The surface that this nanobody covers on its target, a DUF402 domain-containing protein from Deinococcus, consists mostly of beta strands and neighbouring loops, with a mixture of nonpolar and charged side chains. Every structure and binding outcome described here is a computational prediction, not a measurement.

Target sequence: MHPIKVSLHDTWLNLHTEPKGVRPVDRYQRTGFGLYVARPFQNHPRIRYWEAHLIPELGLQVNVFHYHPDCKASHDYYLDVMRIEQKGHQWCTEDYYLDLLVYQGSHARILDTDEYLHAVQDGTLSAENAEFALMTAHKTLNNLGAFGYDMDAWLASEGIELFWKPEAVTSR

Starting nanobody: QVQLVESGGALVQPGGSLRLSCAASGFIFGILQMRWYRQAPGKEREWVAGMIVFTGSKSYEDSVKGRFTISRDDARNTVYLQMNSLKPEDTAVYYCNVYSGGDYWGQGTQVTVSS

A model of the two together, with the target as the first chain:
Amino acid sequence: MHPIKVSLHDTWLNLHTEPKGVRPVDRYQRTGFGLYVARPFQNHPRIRYWEAHLIPELGLQVNVFHYHPDCKASHDYYLDVMRIEQKGHQWCTEDYYLDLLVYQGSHARILDTDEYLHAVQDGTLSAENAEFALMTAHKTLNNLGAFGYDMDAWLASEGIELFWKPEAVTSR
Amino acid sequence: QVQLVESGGALVQPGGSLRLSCAASGFIFGILQMRWYRQAPGKEREWVAGMIVFTGSKSYEDSVKGRFTISRDDARNTVYLQMNSLKPEDTAVYYCNVYSGGDYWGQGTQVTVSS
């Protein structure tokens, strides 16, 4: 059974409700293109801190993970393909299985196609949402390729400039 | 303590209809999804239908599409499963599941479809 993962961000309460818990958020920031979120990861063996930009217009959540001192990062960005809906101070995400790993300036890979196909086959993912997810993932990969996998350059062409915490601040 | 109580299960002839209800007691913060599962004798529990609370978006397992409808009474935190055109293969214990920073399960209600 592969249910769609849903989460809710409450920017007034600074709470992120996700499948396994309700998590306090260190910072939300509304941007011209979506929502920035930053919080620690609890009880994760490799990841200590998480930052993301929710970008409804692109159907993407762009993640940067900060790892525990003894762990290695394997990619520069992790992209979730999802629908993102805002109602006032609340933002809801629906994760449609497909993800991308981005190795800045080098290459990118689509992940979890098998889980996506399972969800299509058993009806968990509607035909409409399956089409959205597939088109979003491939459009993203094609755009990354067109910019030499320089994600900052691609997003700048869309009028999007992402910001992140300095590594020294988040690692402490 | 949060409890989910399913009701509405019954014996019904093929082609008949039933409406299952799931009422929540207690407090559940930030409900993300409400879902129905079922478990036939000797089989694993399987997902049947779900609804995302924030958007109202509904989804169904292929074998029940067009026959089953999930709905919610927002005021009472109650979810329903309207089951039409019932078939013998729909015979199962039906479980309510609330997905909110964790999983909450009911005890189940028996649906039997037999001529």

Residues are numbered sequentially along each chain, not by an antibody scheme. Each variant makes one change to the template, the best design so far, and is compared with it.

## Variant 1: D103E

Asp103, in the binder's CDR3, has no steady contact with the target. With D103E, predicted affinity is higher, and the variant becomes the template. The longer glutamate only grazes the target's Pro19, while binder Leu32 gains packing on that proline and binder Phe29 loses target Leu15. These small shifts do not clearly explain the gain.

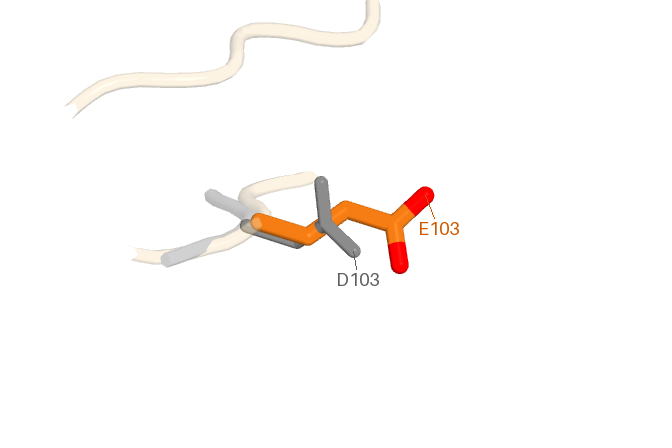
D103E, with the old side chain gray and the new one orange; target residues are blue in the close-ups, but none is near enough to appear here. Here and below, any dashes link polar atoms that lie close in one sampled model; some don't hold up in repeat predictions, and the text doesn't count them.

## Variant 2: F54E

Phe54, in the binder's CDR2, packs against the target's Leu8, Glu85, Lys87, Gln90 and Cys92, and its backbone hydrogen-bonds to Lys87. F54E is predicted to weaken binding greatly, so the template stands. The variant cannot be placed reliably on the target. Glutamate probably fails to replace the ring's nonpolar packing and may also repel Glu85.

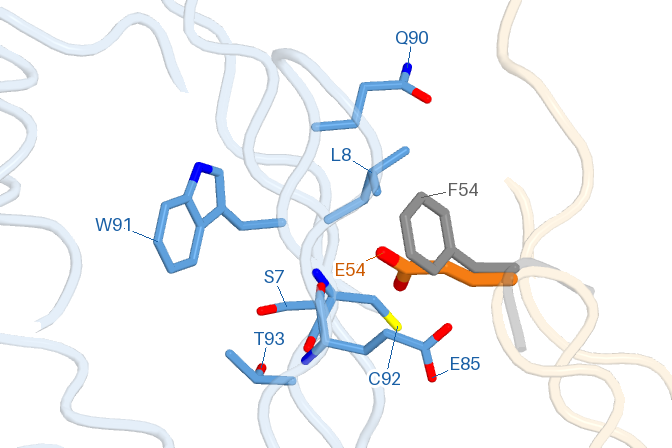
F54E laid onto the template's pose, with target Leu8, Glu85, Gln90 and Cys92 among the residues drawn.

## Variant 3: S57R

The binder's Ser57, also in CDR2, only brushes the target's Glu94 and Asn129. S57R makes the modelled interaction stronger and is carried forward. Arginine packs on Glu94 and forms salt bridges with it and with target Glu85. Reaching these acids apparently outweighs the cost of lying near the target's positively charged Arg83.

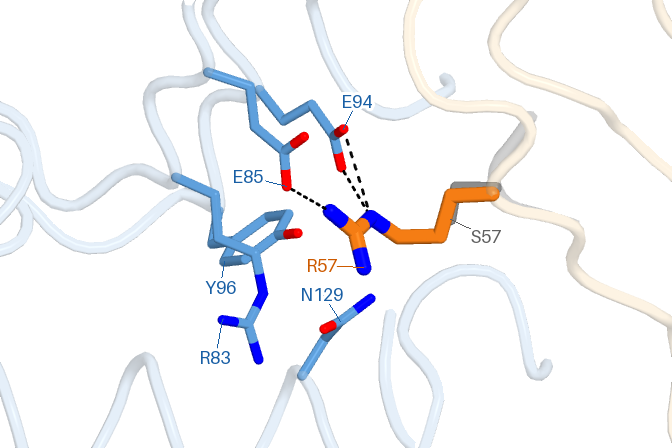
S57R with target Arg83, Glu85, Glu94, Tyr96 and Asn129.

## Variant 4: F54E with Arg57 present

F54E is now made in the template carrying Arg57, where the binder's Phe54 touches target Gln86 as well as its earlier partners. The variant is expected to be a much weaker binder and is set aside. Again no dependable pose emerges, which suggests that the nearby salt bridges cannot make up for the missing ring.

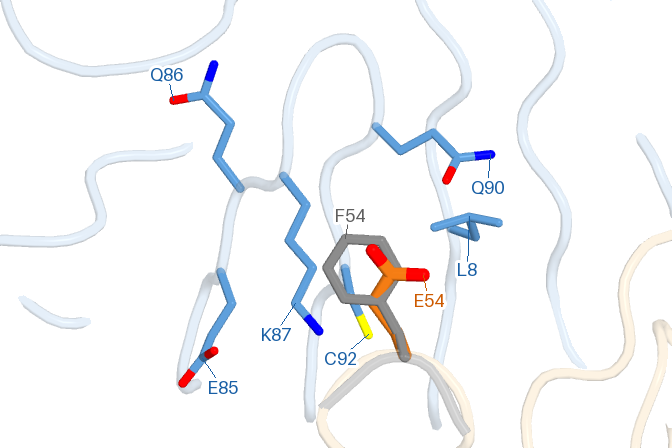
F54E laid onto the template's pose, with target Leu8, Glu85, Gln86, Lys87, Gln90 and Cys92.

## Variant 5: R57F

R57F puts an aromatic ring in place of the binder arginine that pairs with target Glu85 and Glu94. Predicted affinity is far lower, and Arg57 stays. How this variant sits on the target is uncertain. A bulky ring with neither charge nor hydrogen-bond donors is probably a poor partner for these carboxylates.

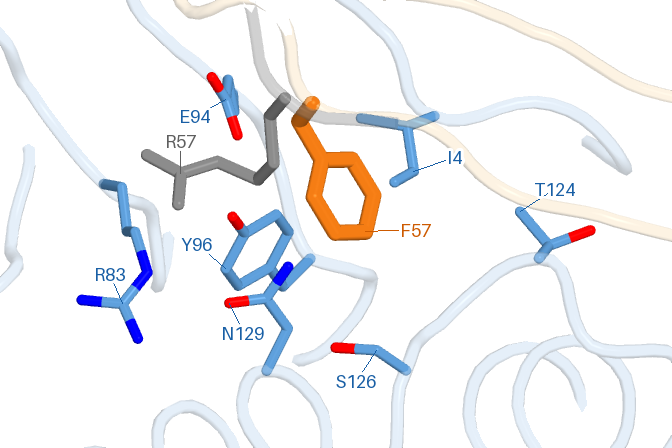
R57F with nearby target residues, including Arg83, Glu94, Tyr96 and Asn129.

## Variant 6: R57K

R57K keeps the positive charge with which binder Arg57 engages target Glu85 and Glu94. The variant is predicted to bind more weakly and is not kept. Lysine still pairs with Glu94 and lies near target Arg83, but it misses Glu85, and binder Thr55 loses its hydrogen bond to Glu94. Arginine's broad guanidinium group seems better able to span the acids than a single amino group.

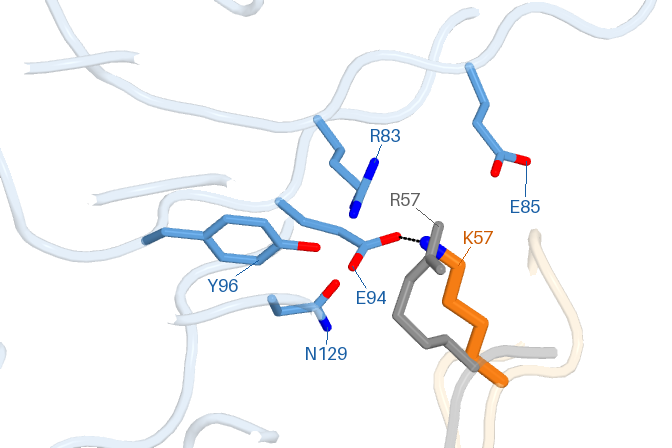
R57K with target Arg83, Glu85, Glu94, Tyr96 and Asn129.

## Variant 7: S100F

Ser100, in the binder's CDR3, makes only glancing contact with target Glu18 and Pro19. The modelled interaction gets weaker with S100F, leaving the template as it is. The ring packs on target Gly21, but binder Phe29 loses target Leu15 and Val22, and binder Phe54 loses target Glu85. The added bulk may disturb more packing than it supplies.

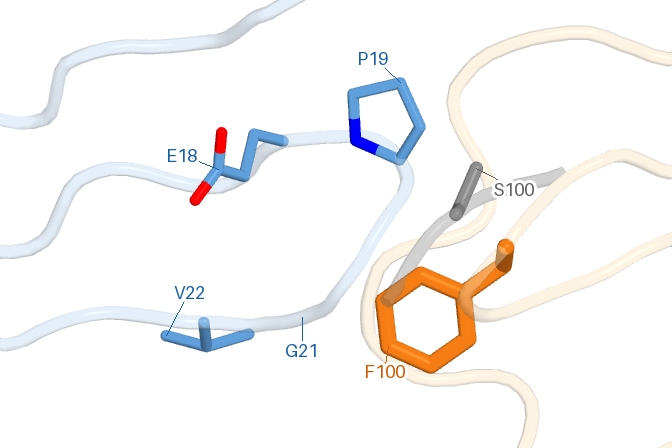
S100F with target Glu18, Pro19, Gly21 and Val22.

## Variant 8: F54H

F54H substitutes a smaller, polar ring for binder Phe54, which rests on target Leu8, Cys92 and the surrounding strand residues. Predicted affinity is much lower, so phenylalanine remains. Histidine keeps Leu8, Lys87, Cys92 and the backbone hydrogen bond, but no longer packs on target Glu85, Gln86 or Gln90. Aromatic character alone appears insufficient; size and hydrophobicity probably matter too.

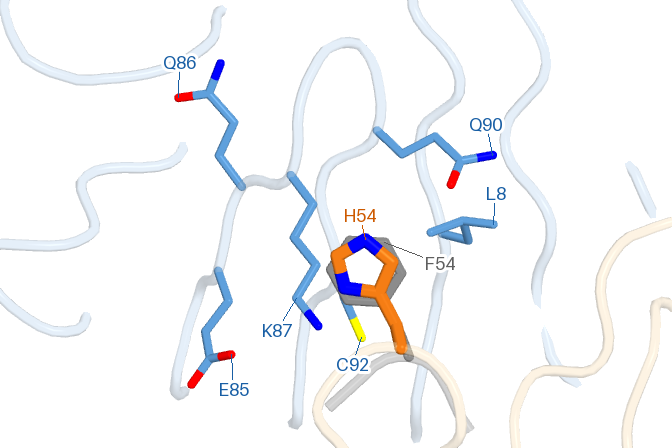
F54H with target Leu8, Glu85, Gln86, Lys87, Gln90 and Cys92.

## Variant 9: R35I

The binder's Arg35, in CDR1, packs on target Pro3 and forms no salt bridge with the target. R35I is predicted to strengthen binding, and it joins the template. Isoleucine keeps the Pro3 contact and binder Tyr99 now shares it, although binder Gly101 loses a backbone hydrogen bond to target Pro19. A compact, nonpolar side chain probably suits the proline ring better than a long, charged one.

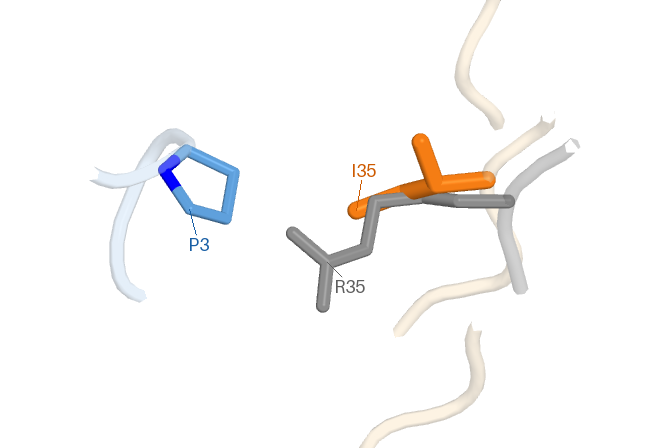
R35I beside target Pro3.

## Variant 10: F29L

Phe29, in the binder's CDR1, now packs only on target Val22. F29L leaves predicted affinity about the same, and the template is retained. Leucine makes the same contact, so the valine does not seem to need an aromatic partner.

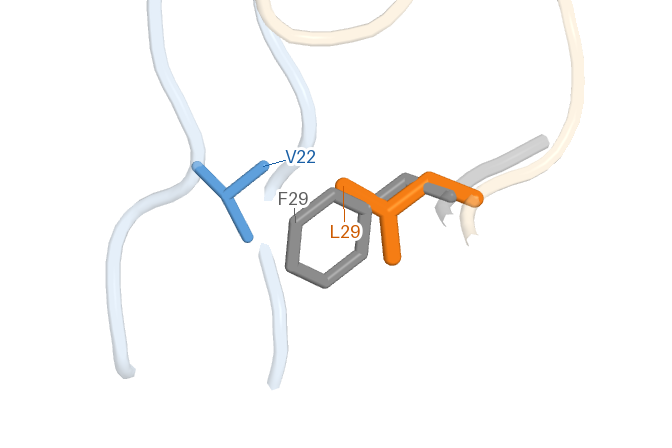
F29L beside target Val22.

## Variant 11: G102Y

G102Y adds a large side chain to binder Gly102, a CDR3 residue whose backbone hydrogen-bonds to that of target Pro19. The modelled interaction is essentially unchanged, and glycine stays. Tyrosine preserves the bond, which needs no side chain, and adds no contact of its own. Elsewhere, binder Tyr99 and Gly101 gain contacts with target Lys20 and Pro19, respectively, while binder Phe29 loses target Val22; these shifts may offset each other.

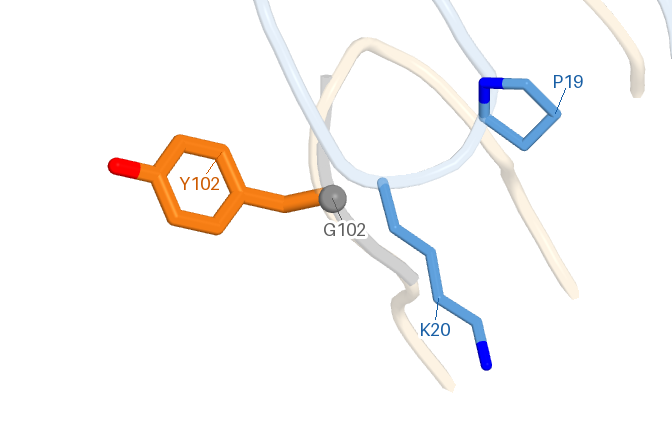
G102Y with target Pro19 and Lys20.

## Variant 12: R57H

R57H places a shorter, mostly neutral residue where binder Arg57 bridges target Glu85 and Glu94. This variant is expected to be a weaker binder and is dropped. Histidine hydrogen-bonds to Glu94 but forms no salt bridge, and binder Phe54 loses target Gln86. As with lysine, engaging Glu94 without Glu85 appears to fall short.

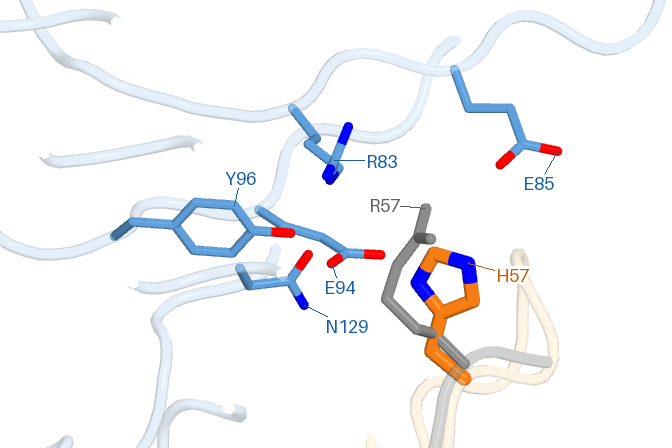
R57H with target Arg83, Glu85, Glu94, Tyr96 and Asn129.

## Variant 13: F29M

F29M exchanges the binder ring that rests on target Val22 for a flexible, nonpolar chain. The variant is predicted to bind about as tightly as the template, which stays in place. Methionine also packs on Val22, apparently serving equally well, though binder Leu32 loses touch with target Leu8.

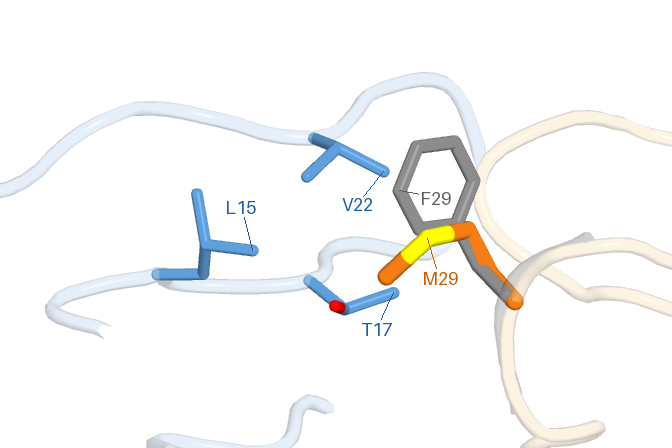
F29M with target Leu15, Thr17 and Val22.

## Variant 14: F29Y

F29Y adds a hydroxyl to binder Phe29, the partner of target Val22. Predicted affinity holds roughly level, so the change is not adopted. Tyrosine keeps the packing, and its hydroxyl finds no partner on the target, consistent with a position that asks only for some nonpolar surface.

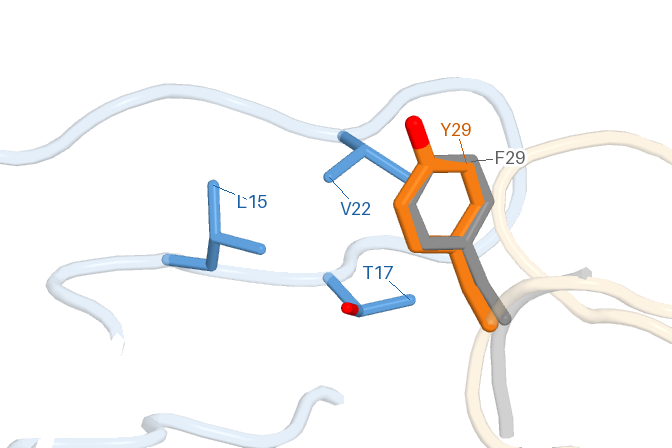
F29Y with target Leu15, Thr17 and Val22.

## Variant 15: F54N

F54N replaces binder Phe54, whose contacts span target Leu8, Glu85, Gln86, Lys87, Gln90 and Cys92, with a small amide. The modelled interaction gets much weaker, and the template is kept. Asparagine touches Leu8 and Cys92 and hydrogen-bonds to Gln90, but gives up the remaining packing and the backbone bond to Lys87. The new polar contact seems a poor trade for the ring's broad coverage.

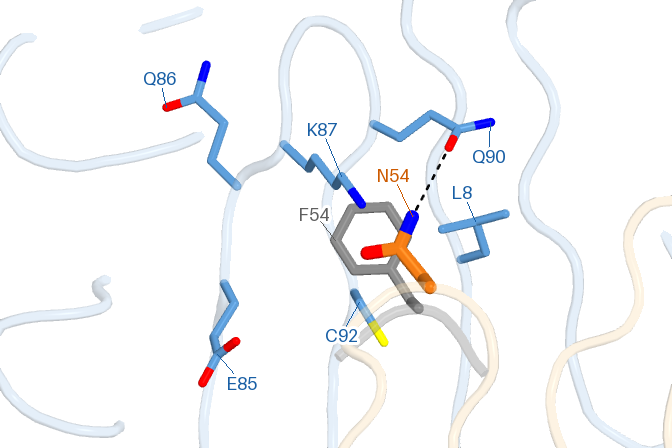
F54N with target Leu8, Glu85, Gln86, Lys87, Gln90 and Cys92.

## Variant 16: I35Y

I35Y enlarges the binder's Ile35, which packs on target Pro3. The variant is predicted to bind more weakly, so isoleucine stays. Tyrosine still touches Pro3, and binder Tyr37 and Trp47 gain target Met1, but binder Phe54 loses target Gln86. Like arginine, tyrosine may be too large or too polar here, although the contacts alone do not settle this.

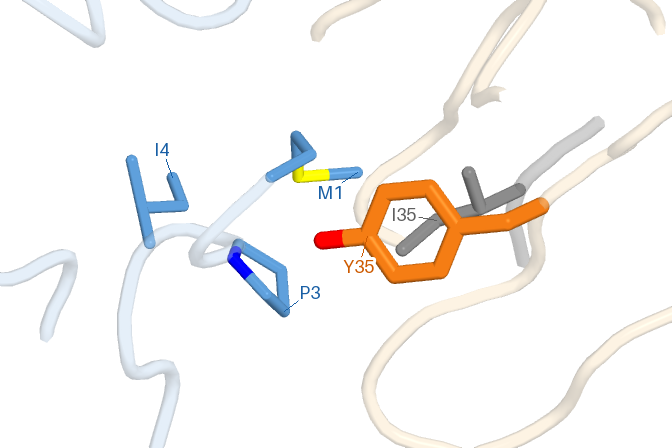
I35Y with target Met1, Pro3 and Ile4.

## What this target wants from a binder

The best design combines D103E, R35I and S57R. It has a confidently modelled interface and is predicted to bind much more tightly than the starting nanobody.

Final sequence: QVQLVESGGALVQPGGSLRLSCAASGFIFGILQMIWYRQAPGKEREWVAGMIVFTGRKSYEDSVKGRFTISRDDARNTVYLQMNSLKPEDTAVYYCNVYSGGEYWGQGTQVTVSS

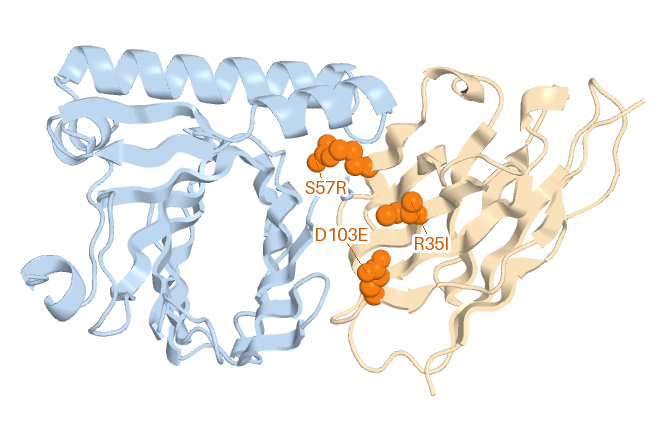
The whole final complex, with the target pale blue, the binder pale orange and the side chains that differ from the start as orange spheres.

The predictions place the strictest demands on the binder's CDR2. They favor phenylalanine at position 54, covering the patch around target Leu8 and Cys92, and arginine at 57, pairing with target Glu85 and Glu94. At binder position 35 they favor a compact hydrophobic residue against target Pro3. Glutamate is preferred to aspartate at 103, and in the final model it forms a salt bridge with target Lys20, a contact not seen when the change was first made.

Binder Leu32, Gln33, Trp47, Ile52, Thr55, Tyr99 and Gly101 also contribute contacts, but their preferences are untested. Position 29 accepts each of the largely nonpolar residues tried, and position 102, which binds through its backbone, tolerates tyrosine.

The predictions argue against polar or acidic replacements at binder position 54, lysine, histidine or especially phenylalanine at 57, long or bulky residues at 35, and a large ring at 100.